Mutating a minibinder against a Campylobacter lari surface protein

The target was a BspA family leucine-rich repeat surface protein from Campylobacter lari, possibly a single domain of it, with this sequence: MIEDEINLKDIDTRFITDMSELFKNSTRSDFKGLKYWDVSNVKSMASMFEGCENFNQDLSSWDVSNVKSMASMFEGCENFNQDLSSWDTSKVDYMHKMFRNCHKLDKSIAQKWKLEQDYLF

The starting design, a minibinder of 69 residues, had this sequence: MSPEERKKVEELLEAVKNAKTSSELLRAILDAPPSVTKRIVKELALSKSSEEAKERFAAALEKVLEENQ

Predicted complex (target, then binder):
């Protein structure tokens, strides 16, 4: 139960370029430590948290400026309500369904990113 | 090392060898059994690429399995 599972904070992600589907449909209840990940070299976060119904971590500190895809990244994160409007998404080519079924998320982020709500949600 | 834990290390080794992306590799090691977690974290910190990480993980895990026959 308190066995030595890898603590997410201890994972050195500096060389990682692909985090697509990393936690897709994960039943983890504890995502603490993710905010400390260095994601600055990541090119894809497609579906990274897709289907994580209980996911609600503040990732606003992540440098996502090199990410090319965030398609479906938080699709099905029904409890997600963190403000990611500070993210530099200018290089992202694919963001469709990024927040589909994020029932608690403020939809004003679409305006802030100059995108259609139906594209993101 | 228990038989159950040895099986998990063997499964991890197979997943590491079969990983085709950095995402698949990272996903595999996130489920690493307790007996190898510190070793995996160390080898990851020494790696500069997914290809190097795969080689380092496989070598370390093979050594663990050999030492615990």
């Amino acid at each position: 139960m308190i066995e030595d599972e890898i603590n997410l904070k201890d994972i050195d992600t500096r060389f990682i370029t692909d985090m697509s589907e990393l936690f897709k449909n994960s039943t983890r209840s504890d995502f603490k430590g993710l905010k400390y990940w260095d994601v600055s070299n990541v090119k894809s976060m497609a579906s990274m948290f897709e289907g994580c119904e209980n996911f609600n971590q503040d990732l606003s500190s992540w440098d996502v400026s090199n990410v090319k895809s965030m398609a479906s990244m938080f699709e099905g994160c029904e409890n997600f309500n963190q403000d990611l409007s500070s993210w530099d998404t200018s290089k992202v080519d694919y963001m469709h369904k990024m927040f589909r079924n994020c029932h608690k998320l403020d939809k004003s982020i679409a305006q802030k990113w100059k995108l259609e709500q139906d594209y993101l949600f | 090392m228990s038989p159950e834990e040895r099986k998990k290390v063997e499964e991890l080794l197979e997943a590491v060898k079969n990983a085709k992306t950095s995402s698949e590799l990272l996903r595999a090691i996130l489920d690493a059994p307790p007996s190898v977690t510190k070793r995996i974290v160390k080898e990851l910190a020494l790696s500069k690429s997914s290809e190097e990480a795969k080689e380092r993980f496989a070598a370390a895990l093979e050594k663990v399995l050999e030492e615990n026959q």

All structures here were predicted, and every verdict on binding was computed from them rather than measured.

The first variant made two mutations in the binder, L26I and P34T, and it ranked far lower than the starting design, our initial reference. Binder L26, in helix 2, had rested against target L22 and W37, while P34, in a loop, had touched target D4. Afterwards the binder could not be placed reliably on the target. Isoleucine is as hydrophobic as leucine but branches closer to the backbone, so it may have fitted poorly, although losing the rigid proline could also have mattered.

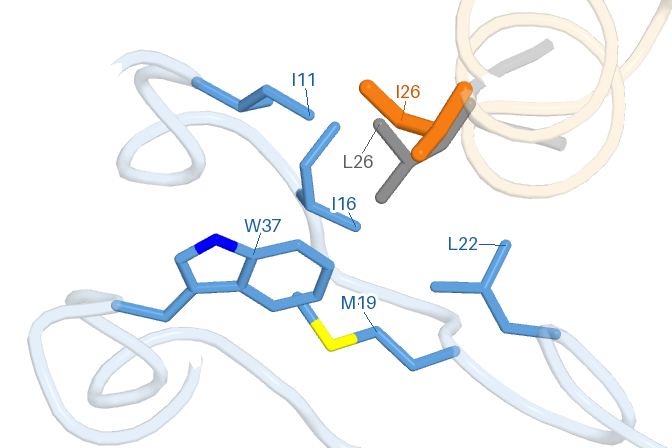
Binder mutation L26I is shown with the old side chain in gray, the new one in orange, and target I11, I16, M19, L22 and W37 in blue. Throughout, dashed lines are the polar contacts of just the one model drawn; the text follows the consensus of the predictions, so the two can differ.

The next variant paired T21I with P34S, and computed binding went down sharply. Binder T21, a loop residue, had only grazed target D18, and P34 had lain against target D4. No dependable pose emerged. Serine may have loosened the loop, or isoleucine may have been unwelcome beside a charged aspartate, but the two effects could not be separated.

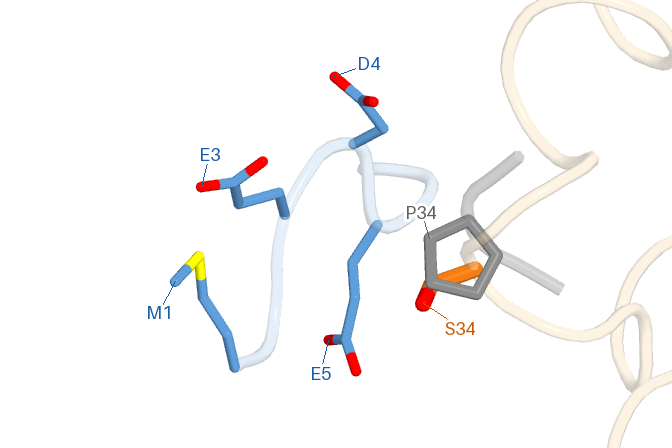
Binder mutation P34S is shown near target M1, E3, D4 and E5.

With L26I, A45L and S50N together, predicted affinity decreased greatly. Binder A45 in helix 3 and S50 in helix 4 had been marginal contacts, near target D12 and F15 respectively, and the new complex was too uncertain to interpret. Having seen L26I twice, we might suspect disturbed packing against target L22 and W37, though each time it came with other mutations.

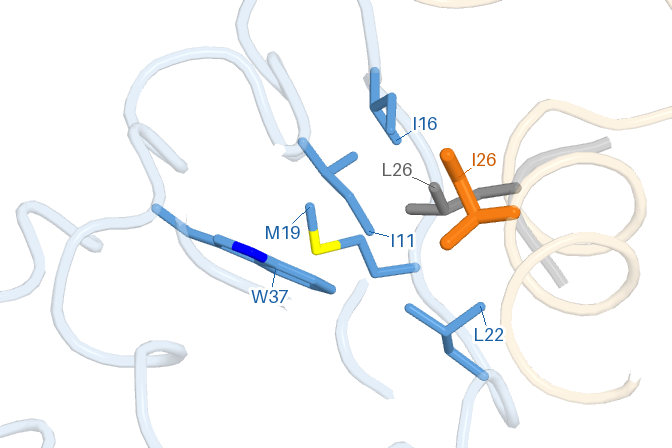
Binder mutation L26I is shown among target I11, I16, M19, L22 and W37.

A variant carrying S23R and R27H was expected to be a much weaker binder. In the reference, binder S23 in helix 2 had nestled against target D18 and M19, with a backbone-to-backbone hydrogen bond to D18 and another hydrogen bond to the backbone of target S20. Binder R27 had bonded to the backbone of target E21 and leaned on L22. The variant had no trustworthy pose. Arginine was plausibly too bulky where the chains came so close, and histidine may have been too short to replace R27.

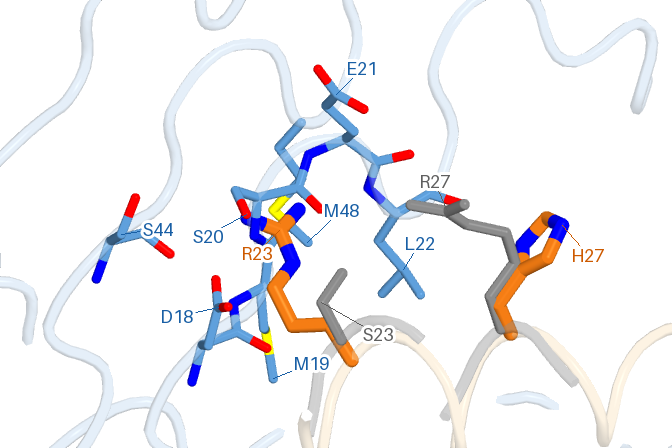
Binder mutations S23R and R27H are laid onto the reference pose, beside target D18, M19, S20, E21 and L22.

Next came T21Y, I29L and S49I, and this variant ranked lower. All three binder positions lay at the fringe of the interface, with T21 just reaching target D18, I29 in helix 2 brushing target I6, and the loop residue S49 brushing target F15. Even so, the binder's placement became uncertain, which such faint contacts did little to explain.

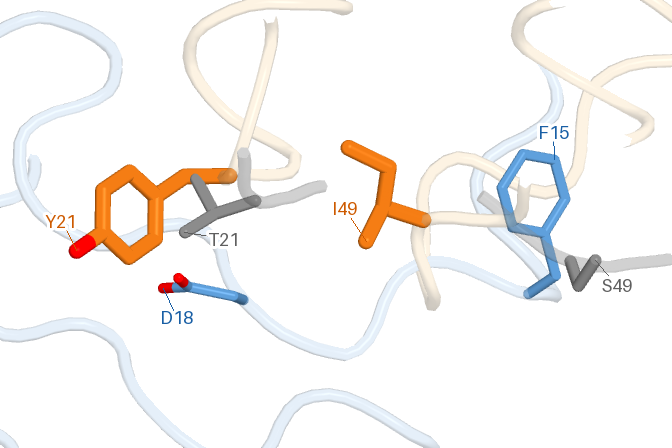
Binder mutations S49I and T21Y are overlaid on the reference pose, with target F15 and D18.

When T21E was tried alone, computed binding went down. The threonine had hardly touched target D18, and with glutamate there was no reliable pose to inspect. Repulsion is a reasonable inference, since the mutation put a negative charge near an aspartate. However, uncharged replacements had also appeared in lower-ranking variants, so threonine itself may have helped shape this loop.

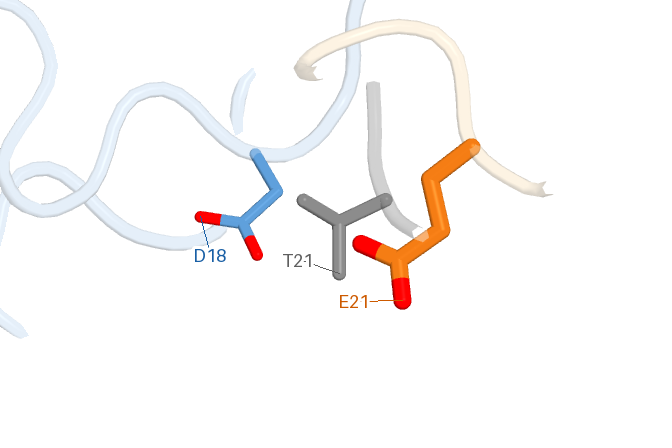
Binder mutation T21E is shown next to target D18.

The combination of L26M, T37M and L44W brought a large decrease in predicted affinity. In helix 3, binder T37 had hydrogen-bonded to the backbone of target D4 and touched I6, while binder L44 had sat against target I11, D12 and F15. No convincing complex was predicted. Methionine lacks the threonine hydroxyl, tryptophan needs much more room than leucine, and the contact of L26 with target L22 and W37 was at stake too, so any of the three could have been responsible.

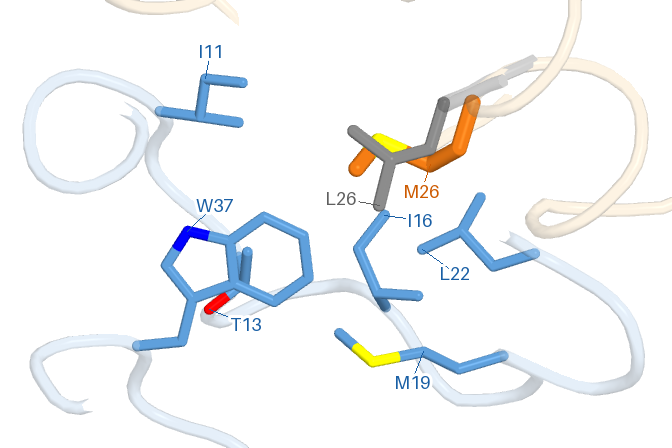
Binder mutation L26M is shown with target I11, T13, I16, M19, L22 and W37.

Another variant combined T21M, S22D and I29Y, and it ranked far below the reference. Of these binder residues, S22 in helix 2 had been the most engaged, touching target I16 and hydrogen-bonding to the backbone of D18. The new pose was unreliable. An aspartate would probably sit badly between a hydrophobic side chain and another acid, though the larger residues at 21 and 29 may have contributed.

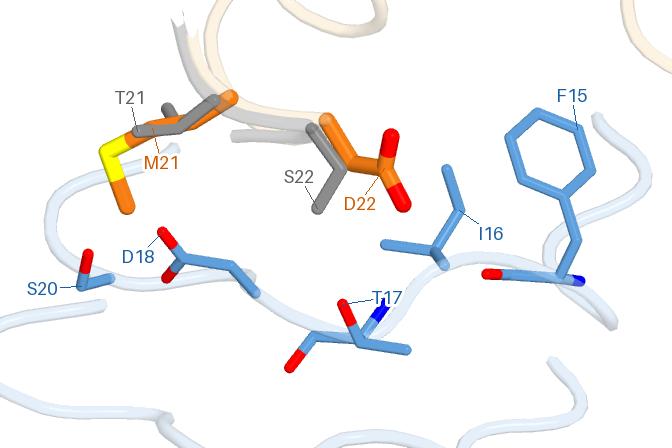
Binder mutations S22D and T21M are laid onto the reference pose, near target F15, I16, T17, D18 and S20.

With R27L, I29V and S50V, computed binding fell steeply, and the binder again lacked a well-defined position. A leucine side chain could not supply the hydrogen bond that binder R27 had made to the backbone of target E21. That loss would fit the earlier result with R27H, but neither variant isolated it, and the valines also replaced light contacts with target I6 and F15.

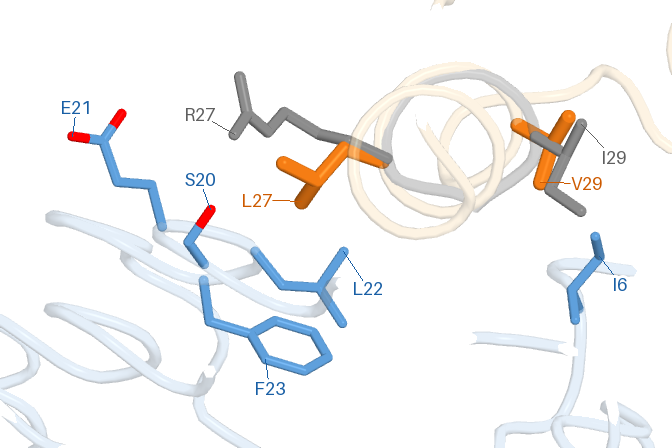
Binder mutations R27L and I29V are overlaid on the reference pose, with target I6, S20, E21, L22 and F23.

Then came T37W with V41I, and predicted affinity increased. At binder position 37, the hydrogen bond to the backbone of target D4 disappeared, but the tryptophan spread along target E3, D4, E5 and I6. One turn further along helix 3, I41 kept the valine's contact with target D10 and also reached I6. Broader packing seems to have outweighed the lost bond, as a flat ring can cover the backbone and carbon atoms of even an acidic stretch. Neither mutation could be credited alone, and both were carried into the new reference.

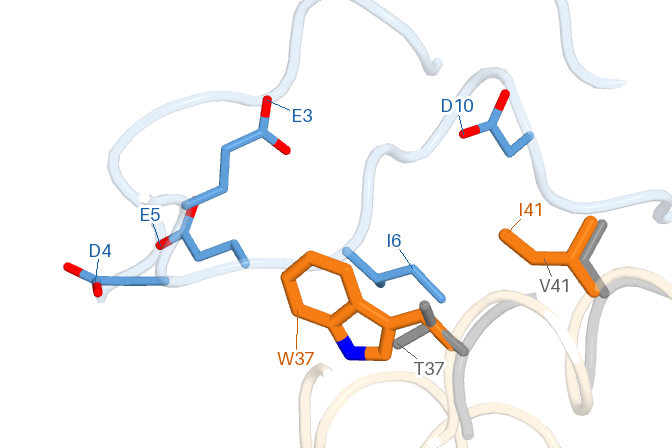
Binder mutations T37W and V41I are shown against target E3, D4, E5, I6 and D10.

On that background, L44M was expected to give a stronger binder. The leucine in helix 3 had contacted target I11, D12 and F15, and methionine retained these while extending to I16. Its longer, unbranched side chain may have adapted better to this largely hydrophobic patch. Here the gain belonged to a single mutation, and the variant became the reference.

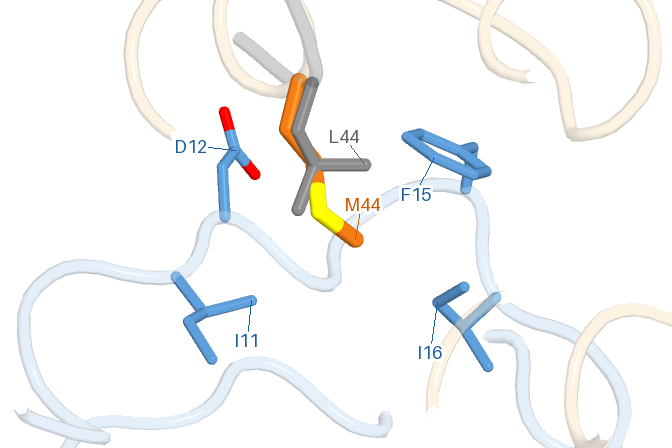
Binder mutation L44M is shown beside target I11, D12, F15 and I16.

The following variant added R39P, L46N and F57L, and it ranked higher. Binder positions 39 and 46 in helix 3 and 57 in helix 4 had no persistent contact with the target before or after. Meanwhile, binder M44 lost target I11, D12 and I16 and kept only F15, so its wider reach was apparently dispensable. The contacts did not explain this gain. Proline tends to bend or break a helix, so a shift in the binder's own shape is conceivable. All three mutations joined the reference.

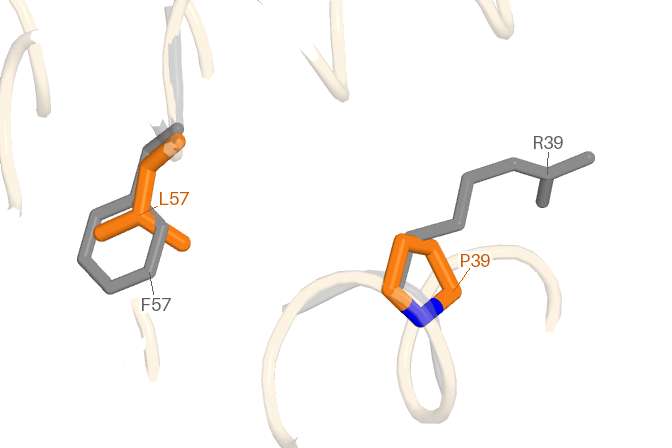
Binder mutations R39P and F57L are shown, with no target residue near enough to draw.

Pairing I40L with M44G sent computed binding far down. In helix 3, binder position 40 lost its faint touch on target I6, and glycine at 44 gave up target F15 and merely skimmed D12. Elsewhere, binder R27 gained a hydrogen bond to the backbone of target L22 and binder L30 reached target I11, but binder S23 and S47 lost their packing against target M19 and F15 respectively. Glycine has no side chain to pack and tends to destabilize helices, which makes it the likelier cause, although I40L was not excluded.

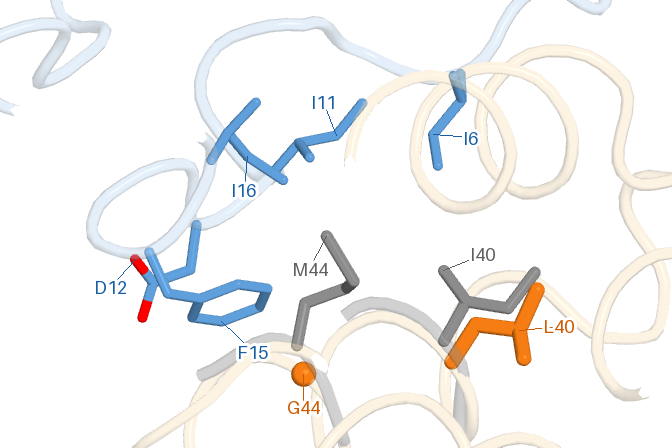
Binder mutations M44G and I40L are shown with target I6, I11, D12, F15 and I16.

The variant with R27Y and L30K was expected to bind far more weakly. Binder R27 had held the backbone of target E21, and L30, also in helix 2, had covered target L22 and F23. The binder now adopted a different pose, in which neither new residue made lasting contact. Burying a charged lysine against leucine and phenylalanine would be costly, and this, along with the missing hydrogen bond, may have displaced the helix.

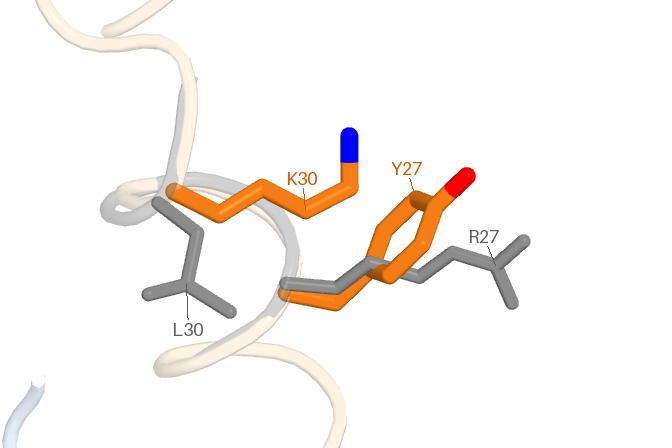
Binder mutations L30K and R27Y are shown with the old binder laid onto the new pose and no target residue close enough to draw.

For W37L with S49E, predicted affinity decreased markedly. Binder W37 had lain across target D4, E5 and I6, whereas leucine reached only I6. Glutamate at 49, like the serine, scarcely met target F15. The hydrogen bonds to target D18 also rearranged: binder S22 lost its bond, and S23 exchanged its backbone-to-backbone bond for another to the same backbone while slipping off target M19. The result suggested that the broad ring mattered, though the added charge could have played a part.

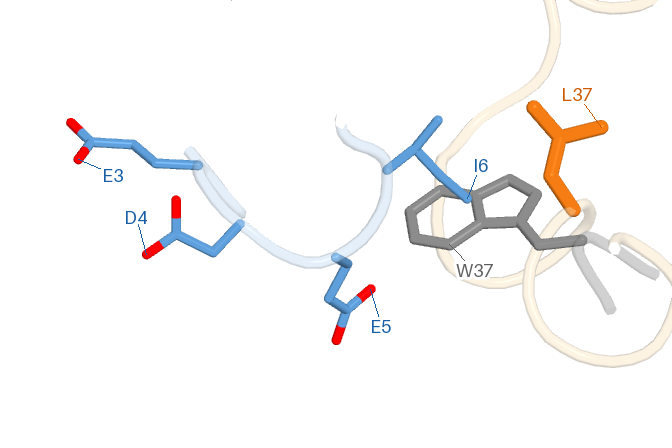
Binder mutation W37L is shown alongside target E3, D4, E5 and I6.

A variant with T21A, L30A and A45V ranked much lower, and its pose changed. Binder A30 no longer reached target L22 and F23, and position 21 moved from near target D18 to I2. Binder V45, where alanine had only brushed target D12 and R14, now met target L8, L22, F23 and W37 and made a backbone hydrogen bond to target R28. Trimming L30 may have removed an anchor, and the many new contacts at 45 did not make up for the rearrangement.

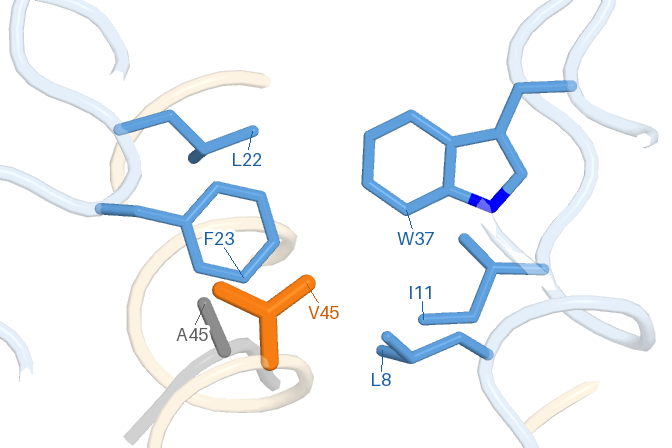
Binder mutation A45V is shown with the old binder laid onto the new pose, among target L8, I11, L22, F23 and W37.

With P34K alone, computed binding stayed about the same, and the reference was retained. This binder loop position had touched target D4 in the starting design, but by now neither proline nor lysine made a consistent contact. That probably explains the tolerance, which need not have held in the starting design.

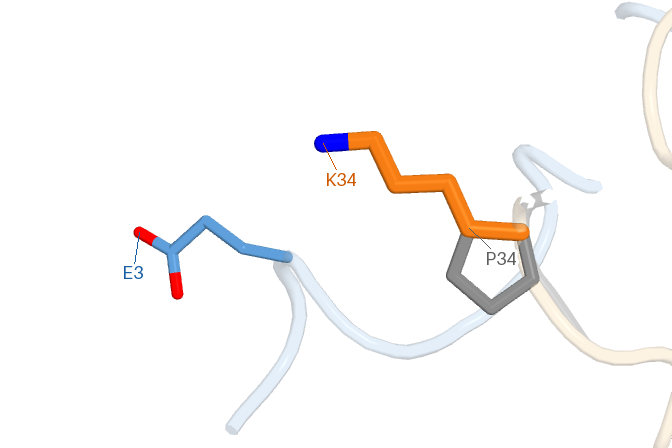
Binder mutation P34K is shown near target E3.

The best design overall therefore carried T37W, R39P, V41I, L44M, L46N and F57L. It ranked far higher than the start, and its interface was predicted with confidence. Its sequence was: MSPEERKKVEELLEAVKNAKTSSELLRAILDAPPSVWKPIIKEMANSKSSEEAKERLAAALEKVLEENQ

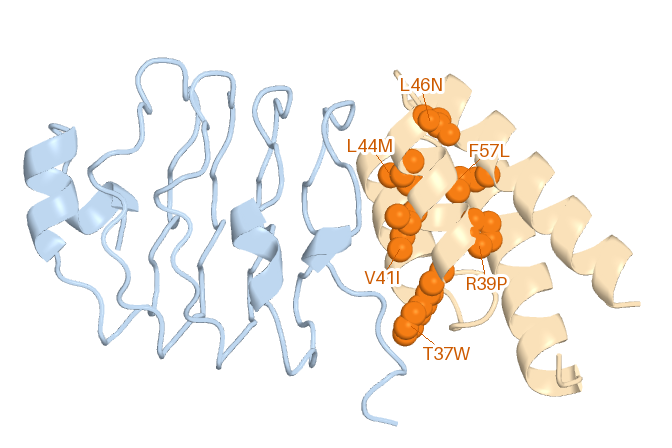
The whole final complex is shown with the target in pale blue, the binder in pale orange, and the side chains that differ from the start as orange spheres.

So what did this target want from a binder? Along helix 2, the predictions favored small serines at 22 and 23, hydrogen-bonded to the target backbone at T17, D18 and S20, and an arginine at 27 reaching the backbone of target E21. Beside them they favored leucines at 26 and 30, covering target I16, L22, F23 and W37. Along helix 3, they favored a broad aromatic residue at 37 over target D4, E5 and I6, together with isoleucine at 41 against target I6 and D10. A flexible methionine suited position 44, joining binder S47 and A53 around target F15.

The predictions disfavored variants with bulk or charge at binder positions 22 and 23, glutamate at 21, replacements for L26 or R27, a charged or tiny residue at 30, a return to a smaller side chain at 37, and glycine or tryptophan at 44. Most of those mutations came in groups, so the overall pattern is firmer than any single rule: close hydrogen bonds to the target's backbone, flanked by well-fitted hydrophobic side chains.